The target is a bacterial DUF5615 domain-containing protein, possibly one domain of a longer chain.

Target sequence: MRILTNENIPTAAVEALRSAGHDVVAVGAVARGSSDKMVLQLAVQENRLLLTFDKDFGELAFGDLHATAGVILLRISARSPSAVADMVVRAIARRDDWGGHFSVIDDTQTRMTALPKRG

Starting nanobody, numbered sequentially along the chain: QVQLVESGGGLVQAGGSLRLSCAASRSGPTFLIMGWYRQAPGKQRELVADILNTGNPAYADSVKGRFTIARDNAKNTAYLQMNSLKPEDTAVYYCNAQYKLRPGLDLWGQGTQVTVSS

Structure prediction before any mutation:
């Protein structure tokens, strides 16, 4: 899967996703300090699933930018790099319908909301 | 073409132990993730445990400390050691596996009955 990780995603999670076979670009490596809007624009332009801890992407994704590749918001309590890495690899492996959705992953469940399809 | 071949279920008294096994029916790429789900009558199928190809396990809260999952990557085989079994562990246990780059395309075993009598 093609993935863009936002700045606060641990390096261990980026590496674990790559080892699982995903094509991952990390904002911290290529566009450090970019605004949330610029990060979402990059994800849309590159057709990448955006992975983030930042809830503000919810308002952006449902607004003008129509993140058609999808957005995953992590709302998990465990924050160690290895715990995040393990959880993200498992969660992404369990589904293939991330595209076109704003998805929230917390400690107990995944909730998915369809995004507008206007592009 | 690849099937998951399960073994190790049965009837056991409460407090007892069982070990489940799950193996790929033929050689092939190492699975990214292997694990077990279980389903009791009238209930939804639930995750019991899984294990990444790196050896990192995860467990449902209801089985932590009692069950241990392990795998042998060379054989594409997983094992579930179930200790201190309780009647509420009674269910059909289904092995599950997924290759890299195949998200959502799971392989499932035929299911193995585990019955724990009080």
């Amino acid at each position: 899967m093609r993935i863009l990780t936002n700045e606060n995603i641990p390096t261990a999670a980026v590496e674990a996703l790559r080892s699982a076979g995903h094509d991952v670009v990390a904002v911290g490596a290529v566009a450090r300090g970019s605004s949330d809007k610029m990060v979402l624009q990059l994800a849309v332009q590159e057709n990448r699933l955006l992975l983030t801890f930042d809830k503000d992407f919810g308002e952006l994704a449902f607004g003008d930018l129509h993140a058609t590749a999808g957005v995953i918001l992590l709302r998990i309590s465990a924050r160690s790099p290895s715990a995040v890495a393990d959880m993200v690899v498992r969660a992404i492996a369990r589904r293939d319908d991330w595209g076109g959705h704003f998805s929230v992953i917390d400690d107990t469940q995944t909730r998915m909301t369809a995004l507008p399809k206007r592009g | 073409q690849v099937q998951l071949v399960e073994s190790g279920g049965g009837l056991v008294q409460a407090g007892g132990s069982l070990r489940l096994s799950c193996a790929a029916s033929r050689s092939g790429p190492t699975f990214l993730i292997m694990g077990w789900y279980r389903q009791a009558p009238g209930k939804q199928r639930e995750l019991v445990a899984d294990i990444l190809n790196t050896g990192n396990p995860a467990y449902a809260d209801s089985v932590k400390g009692r069950f241990t999952i392990a795998r042998d990557n060379a054989k594409n085989t997983a094992y579930l050691q179930m200790n201190s079994l309780k009647p509420e562990d009674t269910a059909v246990y289904y092995c599950n596996a997924q290759y890299k780059l195949r998200p959502g395309l799971d392989l499932w075993g035929q299911g193995t009955q585990v019955t724990v009598s009080s």

All structures here are predicted, and each effect on binding is judged by computation rather than measured.

What happens with leucine in place of Lys100, in the nanobody's CDR3? Predicted binding is essentially unchanged, so the starting design remains the parent, the best so far. Lysine hydrogen-bonds to the backbone of target Ser19 and rests against target Ala20, while leucine keeps only the Ala20 contact. Elsewhere, binder Ile33 gains contact with target Arg94 and binder Ala58 loses target Arg90. The hydrogen bond appears dispensable when a sizeable side chain remains.

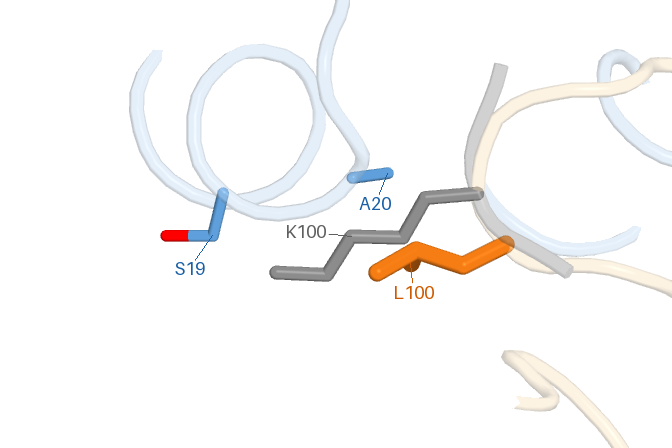
Leucine (new side chain, orange) replaces Lys100 (old, gray) near Ser19 and Ala20 (target, blue). Dashes in these pictures mark polar contacts in a single prediction; some don't hold up in repeat predictions, and the text doesn't count them.

How does phenylalanine in place of Leu52, in CDR2, fare? It gives a poorer predicted binder and is set aside. Leucine lies against Asp86 and Arg90 on a target helix. The variant has no reliable predicted placement, so it is only an inference that a rigid ring fits there less well.

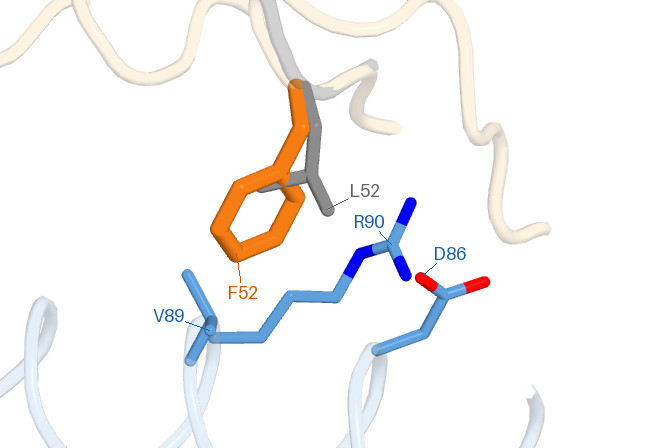
Phenylalanine in place of Leu52, laid onto the parent's pose, with target Asp86, Val89 and Arg90.

What does threonine in place of Ile33, in CDR1, do? Predicted binding is reduced, and isoleucine stays. It touches target Arg90, whose side chain offers a hydrocarbon stretch below its charged tip. Smaller, more polar threonine may cover this poorly, though the resulting complex is too uncertain to tell.

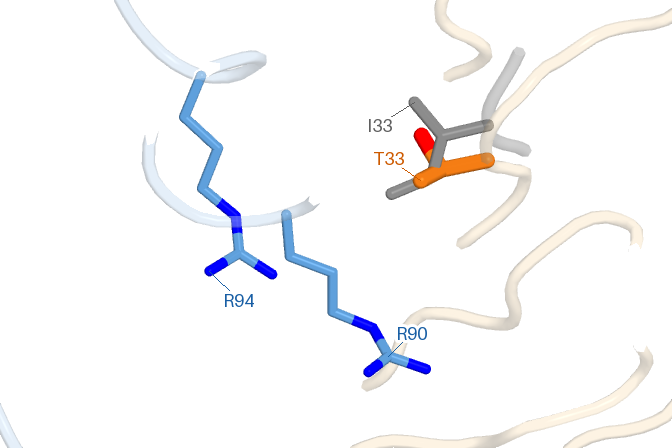
Threonine in place of Ile33, with target Arg90 and Arg94.

What about threonine in place of Leu52? This design is a poorer predicted binder and is dropped, its position on the target unresolved. Threonine may lack the reach and nonpolar surface that leucine brings to target Asp86 and Arg90. With both a larger and a smaller residue doing worse, shape seems important.

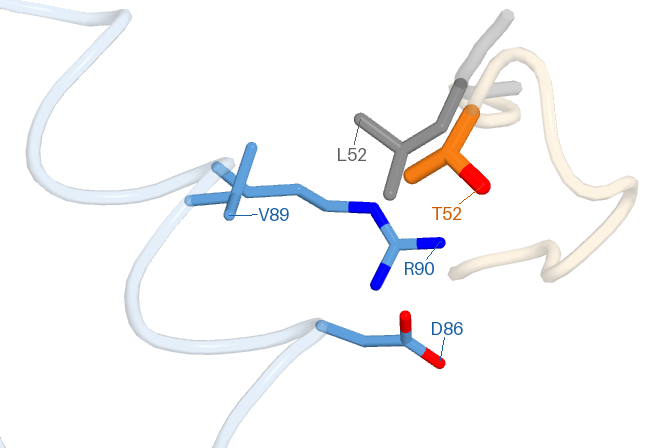
Threonine in place of Leu52, with target Asp86, Val89 and Arg90.

What follows from tyrosine in place of Asn56, in CDR2? Predicted binding is reduced, so the parent stands. Asparagine sits against target Asp86 and hydrogen-bonds to it, and also makes a backbone hydrogen bond with target Arg90. No trustworthy complex emerges for tyrosine, whose ring plausibly holds its hydroxyl too far out to serve the same role.

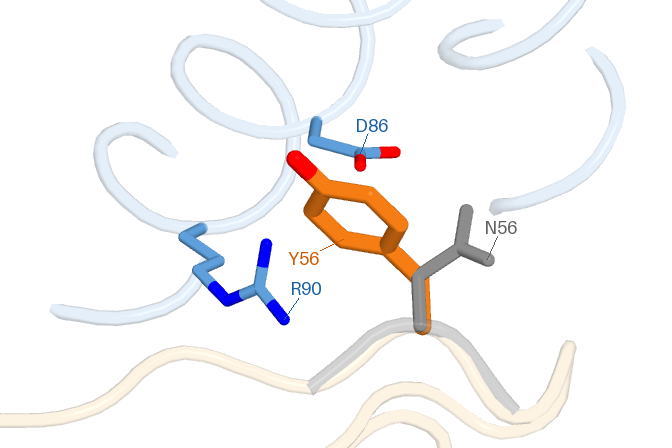
Tyrosine in place of Asn56, laid onto the parent's pose, with target Asp86 and Arg90.

How does glutamate in place of Pro57, also in CDR2, affect the design? The result is a poorer predicted binder, with no dependable binding arrangement, and it is not kept. Proline only grazes target Arg90, so contacts explain little. An acid near an arginine might look attractive, but the mutation also removes proline's restraint on the backbone.

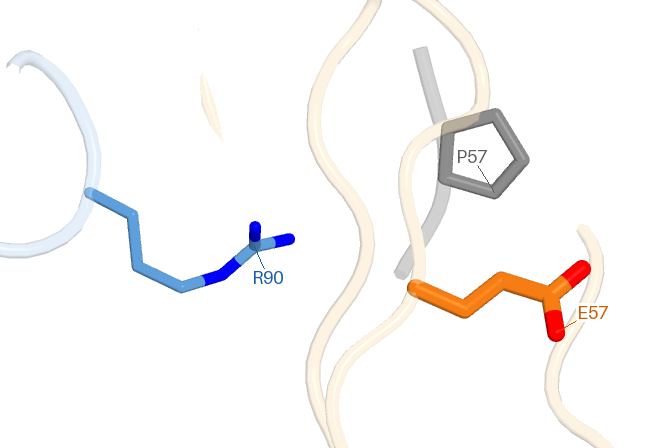
Glutamate in place of Pro57, with target Arg90.

What comes of leucine in place of Ala58, in CDR2? Predicted binding is improved, and this design becomes the parent. Both residues contact target Arg90, but leucine offers more nonpolar surface. Binder Asp50, already salt-bridged to that arginine, now packs against it too. The gain probably comes from enclosing Arg90 more snugly.

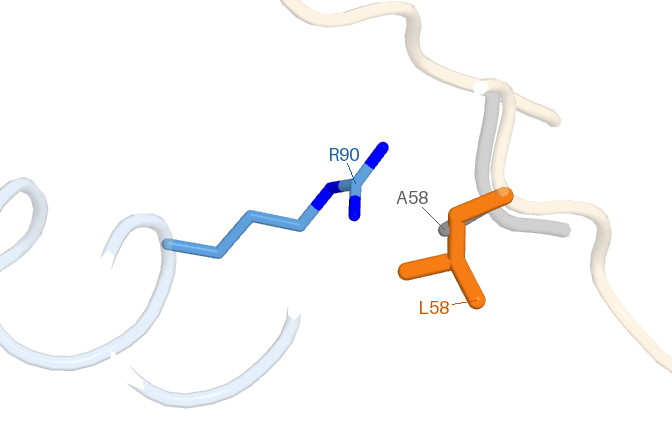
Leucine in place of Ala58, with target Arg90.

What does the new parent make of alanine in place of Pro57? Predicted binding is reduced, and proline is retained. Alanine brushes target Arg90 just as lightly, yet a salt bridge that the parent makes between binder Asp106 and target Arg94 disappears. This distant loss suggests that proline helps set how the nanobody sits.

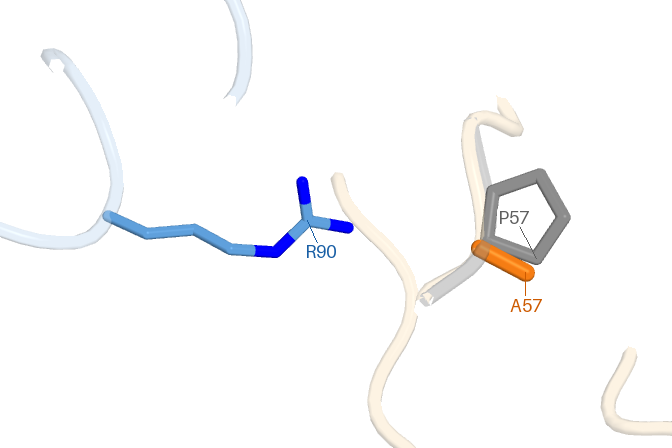
Alanine in place of Pro57, with target Arg90.

And valine in place of Pro57? The design is a much poorer predicted binder, cannot be placed with confidence, and is discarded. Proline's faint contact with target Arg90 hardly accounts for this. Acidic, small and branched replacements all do worse, which points to the backbone shape imposed by proline's ring.

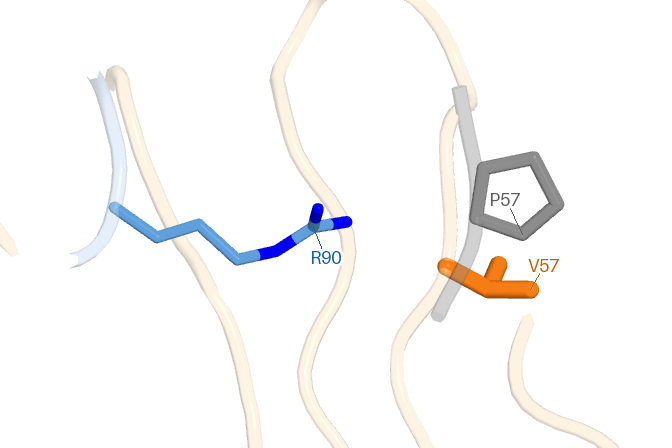
Valine in place of Pro57, with target Arg90.

How does isoleucine in place of Leu52 compare with the parent? Predicted binding is sharply reduced, so leucine stays. The two residues are isomers, but isoleucine branches closer to the backbone. The modelled complex is unreliable, yet the outcome suggests that fitting against target Asp86 and Arg90 takes leucine's particular shape as well as its greasiness.

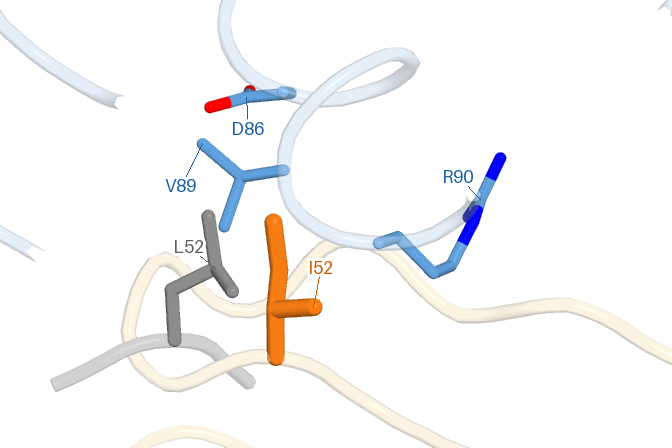
Isoleucine in place of Leu52, with target Asp86, Val89 and Arg90.

What is the effect of phenylalanine in place of Ile33? It makes a far poorer predicted binder and is not adopted. In the current parent, isoleucine touches both Arg90 and Arg94 of the target, whereas the variant finds no convincing placement. Taken with the threonine result, this suggests a space suited to a medium-sized aliphatic residue.

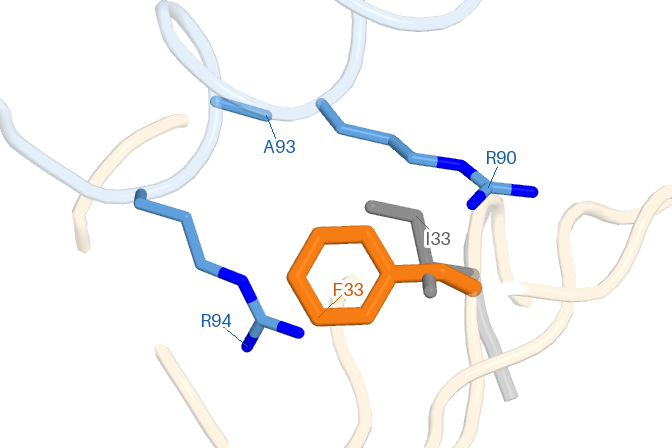
Phenylalanine in place of Ile33, with target Arg90, Ala93 and Arg94.

What happens with valine in place of Gln98, in CDR3? This design is a better predicted binder and takes over as parent, keeping Leu58. Glutamine lies against target Ala93 and hydrogen-bonds to its backbone, while valine only skims target Ala93 and Arg94. The contacts do not explain the gain. Valine may favor a suitable backbone shape at the base of the loop.

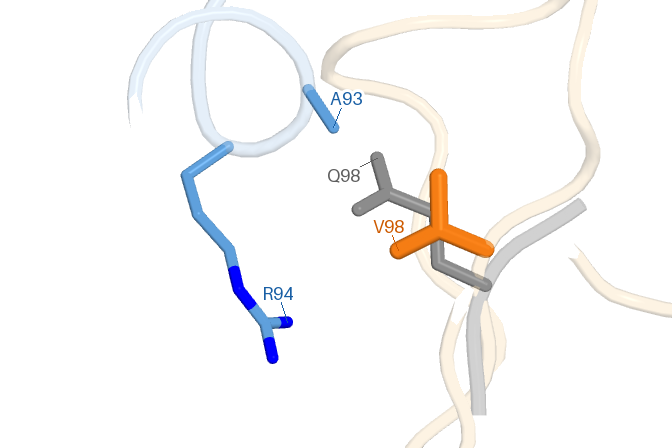
Valine in place of Gln98, with target Ala93 and Arg94.

How does phenylalanine in place of Leu32, in CDR1, turn out? Predicted binding is reduced, and the parent is kept. Leucine spans target Ala20 and Val89. The ring keeps Val89 but trades Ala20 for Ala93, and binder Leu52 loses contact with target Asp86. The added bulk seems to shift the fit even on this nonpolar patch.

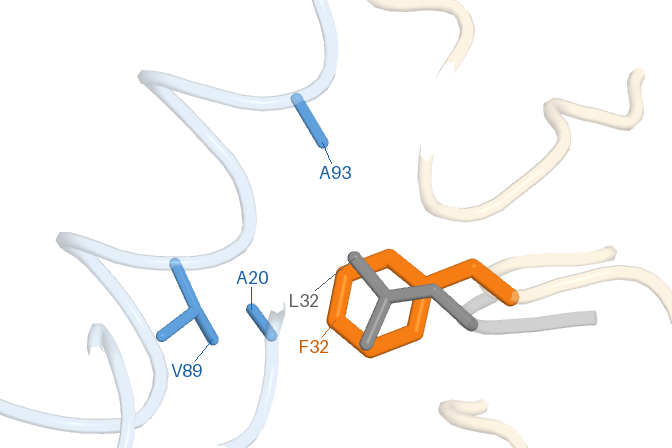
Phenylalanine in place of Leu32, with target Ala20, Val89 and Ala93.

What does glycine in place of Lys100 do? It yields a poorer predicted binder, so lysine remains. The contacts with target Ser19 and Ala20 give way to glancing ones with target His22 and Ala93. Further along CDR3, Pro103 loses its contact with Ala93, Gly104 its backbone hydrogen bond to Ala93, and Asp106 its salt bridge to target Arg94. Since leucine was tolerated earlier, the likely cause is lost packing and a looser loop, more than lost charge.

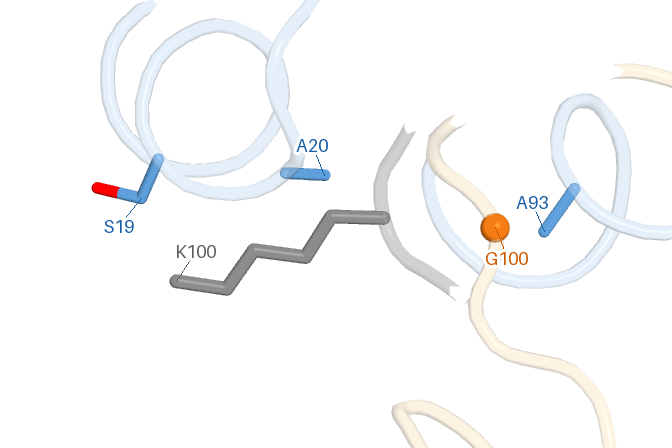
Glycine in place of Lys100, with target Ser19, Ala20 and Ala93.

How does phenylalanine in place of Leu52 fare now that the parent carries Leu58 and Val98? Predicted binding is greatly reduced, and the mutation is again left behind. No credible complex replaces the one in which leucine meets target Asp86 and Arg90. The changes elsewhere apparently do nothing to accommodate a ring.

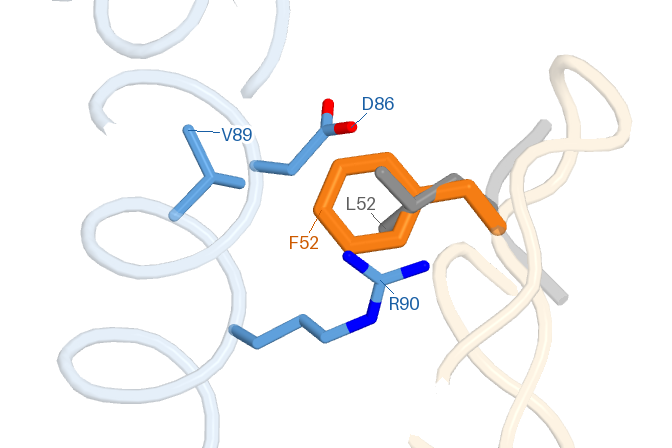
Phenylalanine in place of Leu52, with target Asp86, Val89 and Arg90.

What results from serine in place of Asn56? Predicted binding is improved, and the mutation is kept. Serine preserves the hydrogen bond to target Asp86 and the backbone hydrogen bond with target Arg90, giving up only asparagine's packing against Asp86. Set beside tyrosine, this suggests that a compact donor makes these bonds with less crowding.

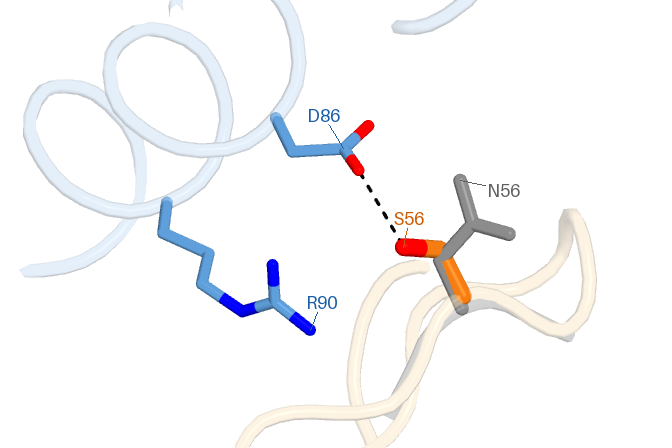
Serine in place of Asn56, with target Asp86 and Arg90.

The best design overall carries Ser56, Leu58 and Val98. It is a far better predicted binder than the starting nanobody, although its modelled interface is only moderately certain.

Its sequence is: QVQLVESGGGLVQAGGSLRLSCAASRSGPTFLIMGWYRQAPGKQRELVADILNTGSPLYADSVKGRFTIARDNAKNTAYLQMNSLKPEDTAVYYCNAVYKLRPGLDLWGQGTQVTVSS

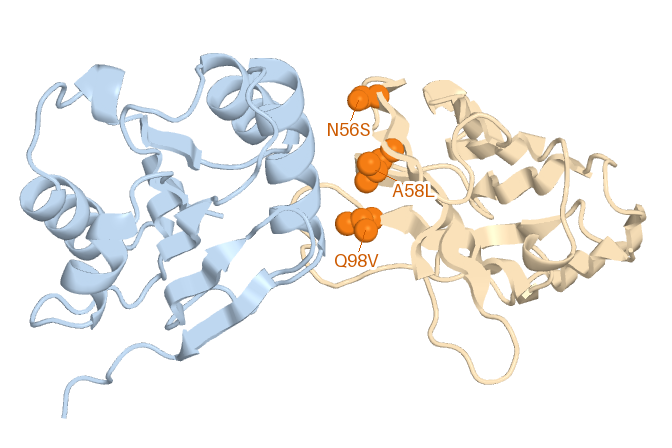
The whole final complex, with the target pale blue, the binder pale orange and the side chains that differ from the start as orange spheres.

What does this target want from a binder? The predictions favor surrounding its helical Arg90 and Arg94 with aliphatic side chains and acidic partners. Binder Ile33, Leu52 and Leu58 pack against Arg90, with Ile33 also reaching Arg94. Binder Asp50 forms salt bridges with both arginines, while Asp106 pairs with Arg94 and Asn96 hydrogen-bonds to it, though these three were never mutated. Target Asp86 is best met by a small hydrogen-bond donor, serine, at position 56.

Nearby, the predictions favor Leu32 across target Ala20 and Val89, and a substantial side chain, lysine or leucine, at position 100 against Ala20. In CDR3, Leu101 rests on target Gly21, and Pro103 and Gly104 hold target Ala93. Pro57 and Val98 are preferred despite little direct contact, perhaps because they shape their loops.

The predictions argue against the aromatic rings tried at binder positions 32, 33, 52 and 56, threonine at 33 or 52, even isoleucine at 52, glycine at 100, and replacing Pro57.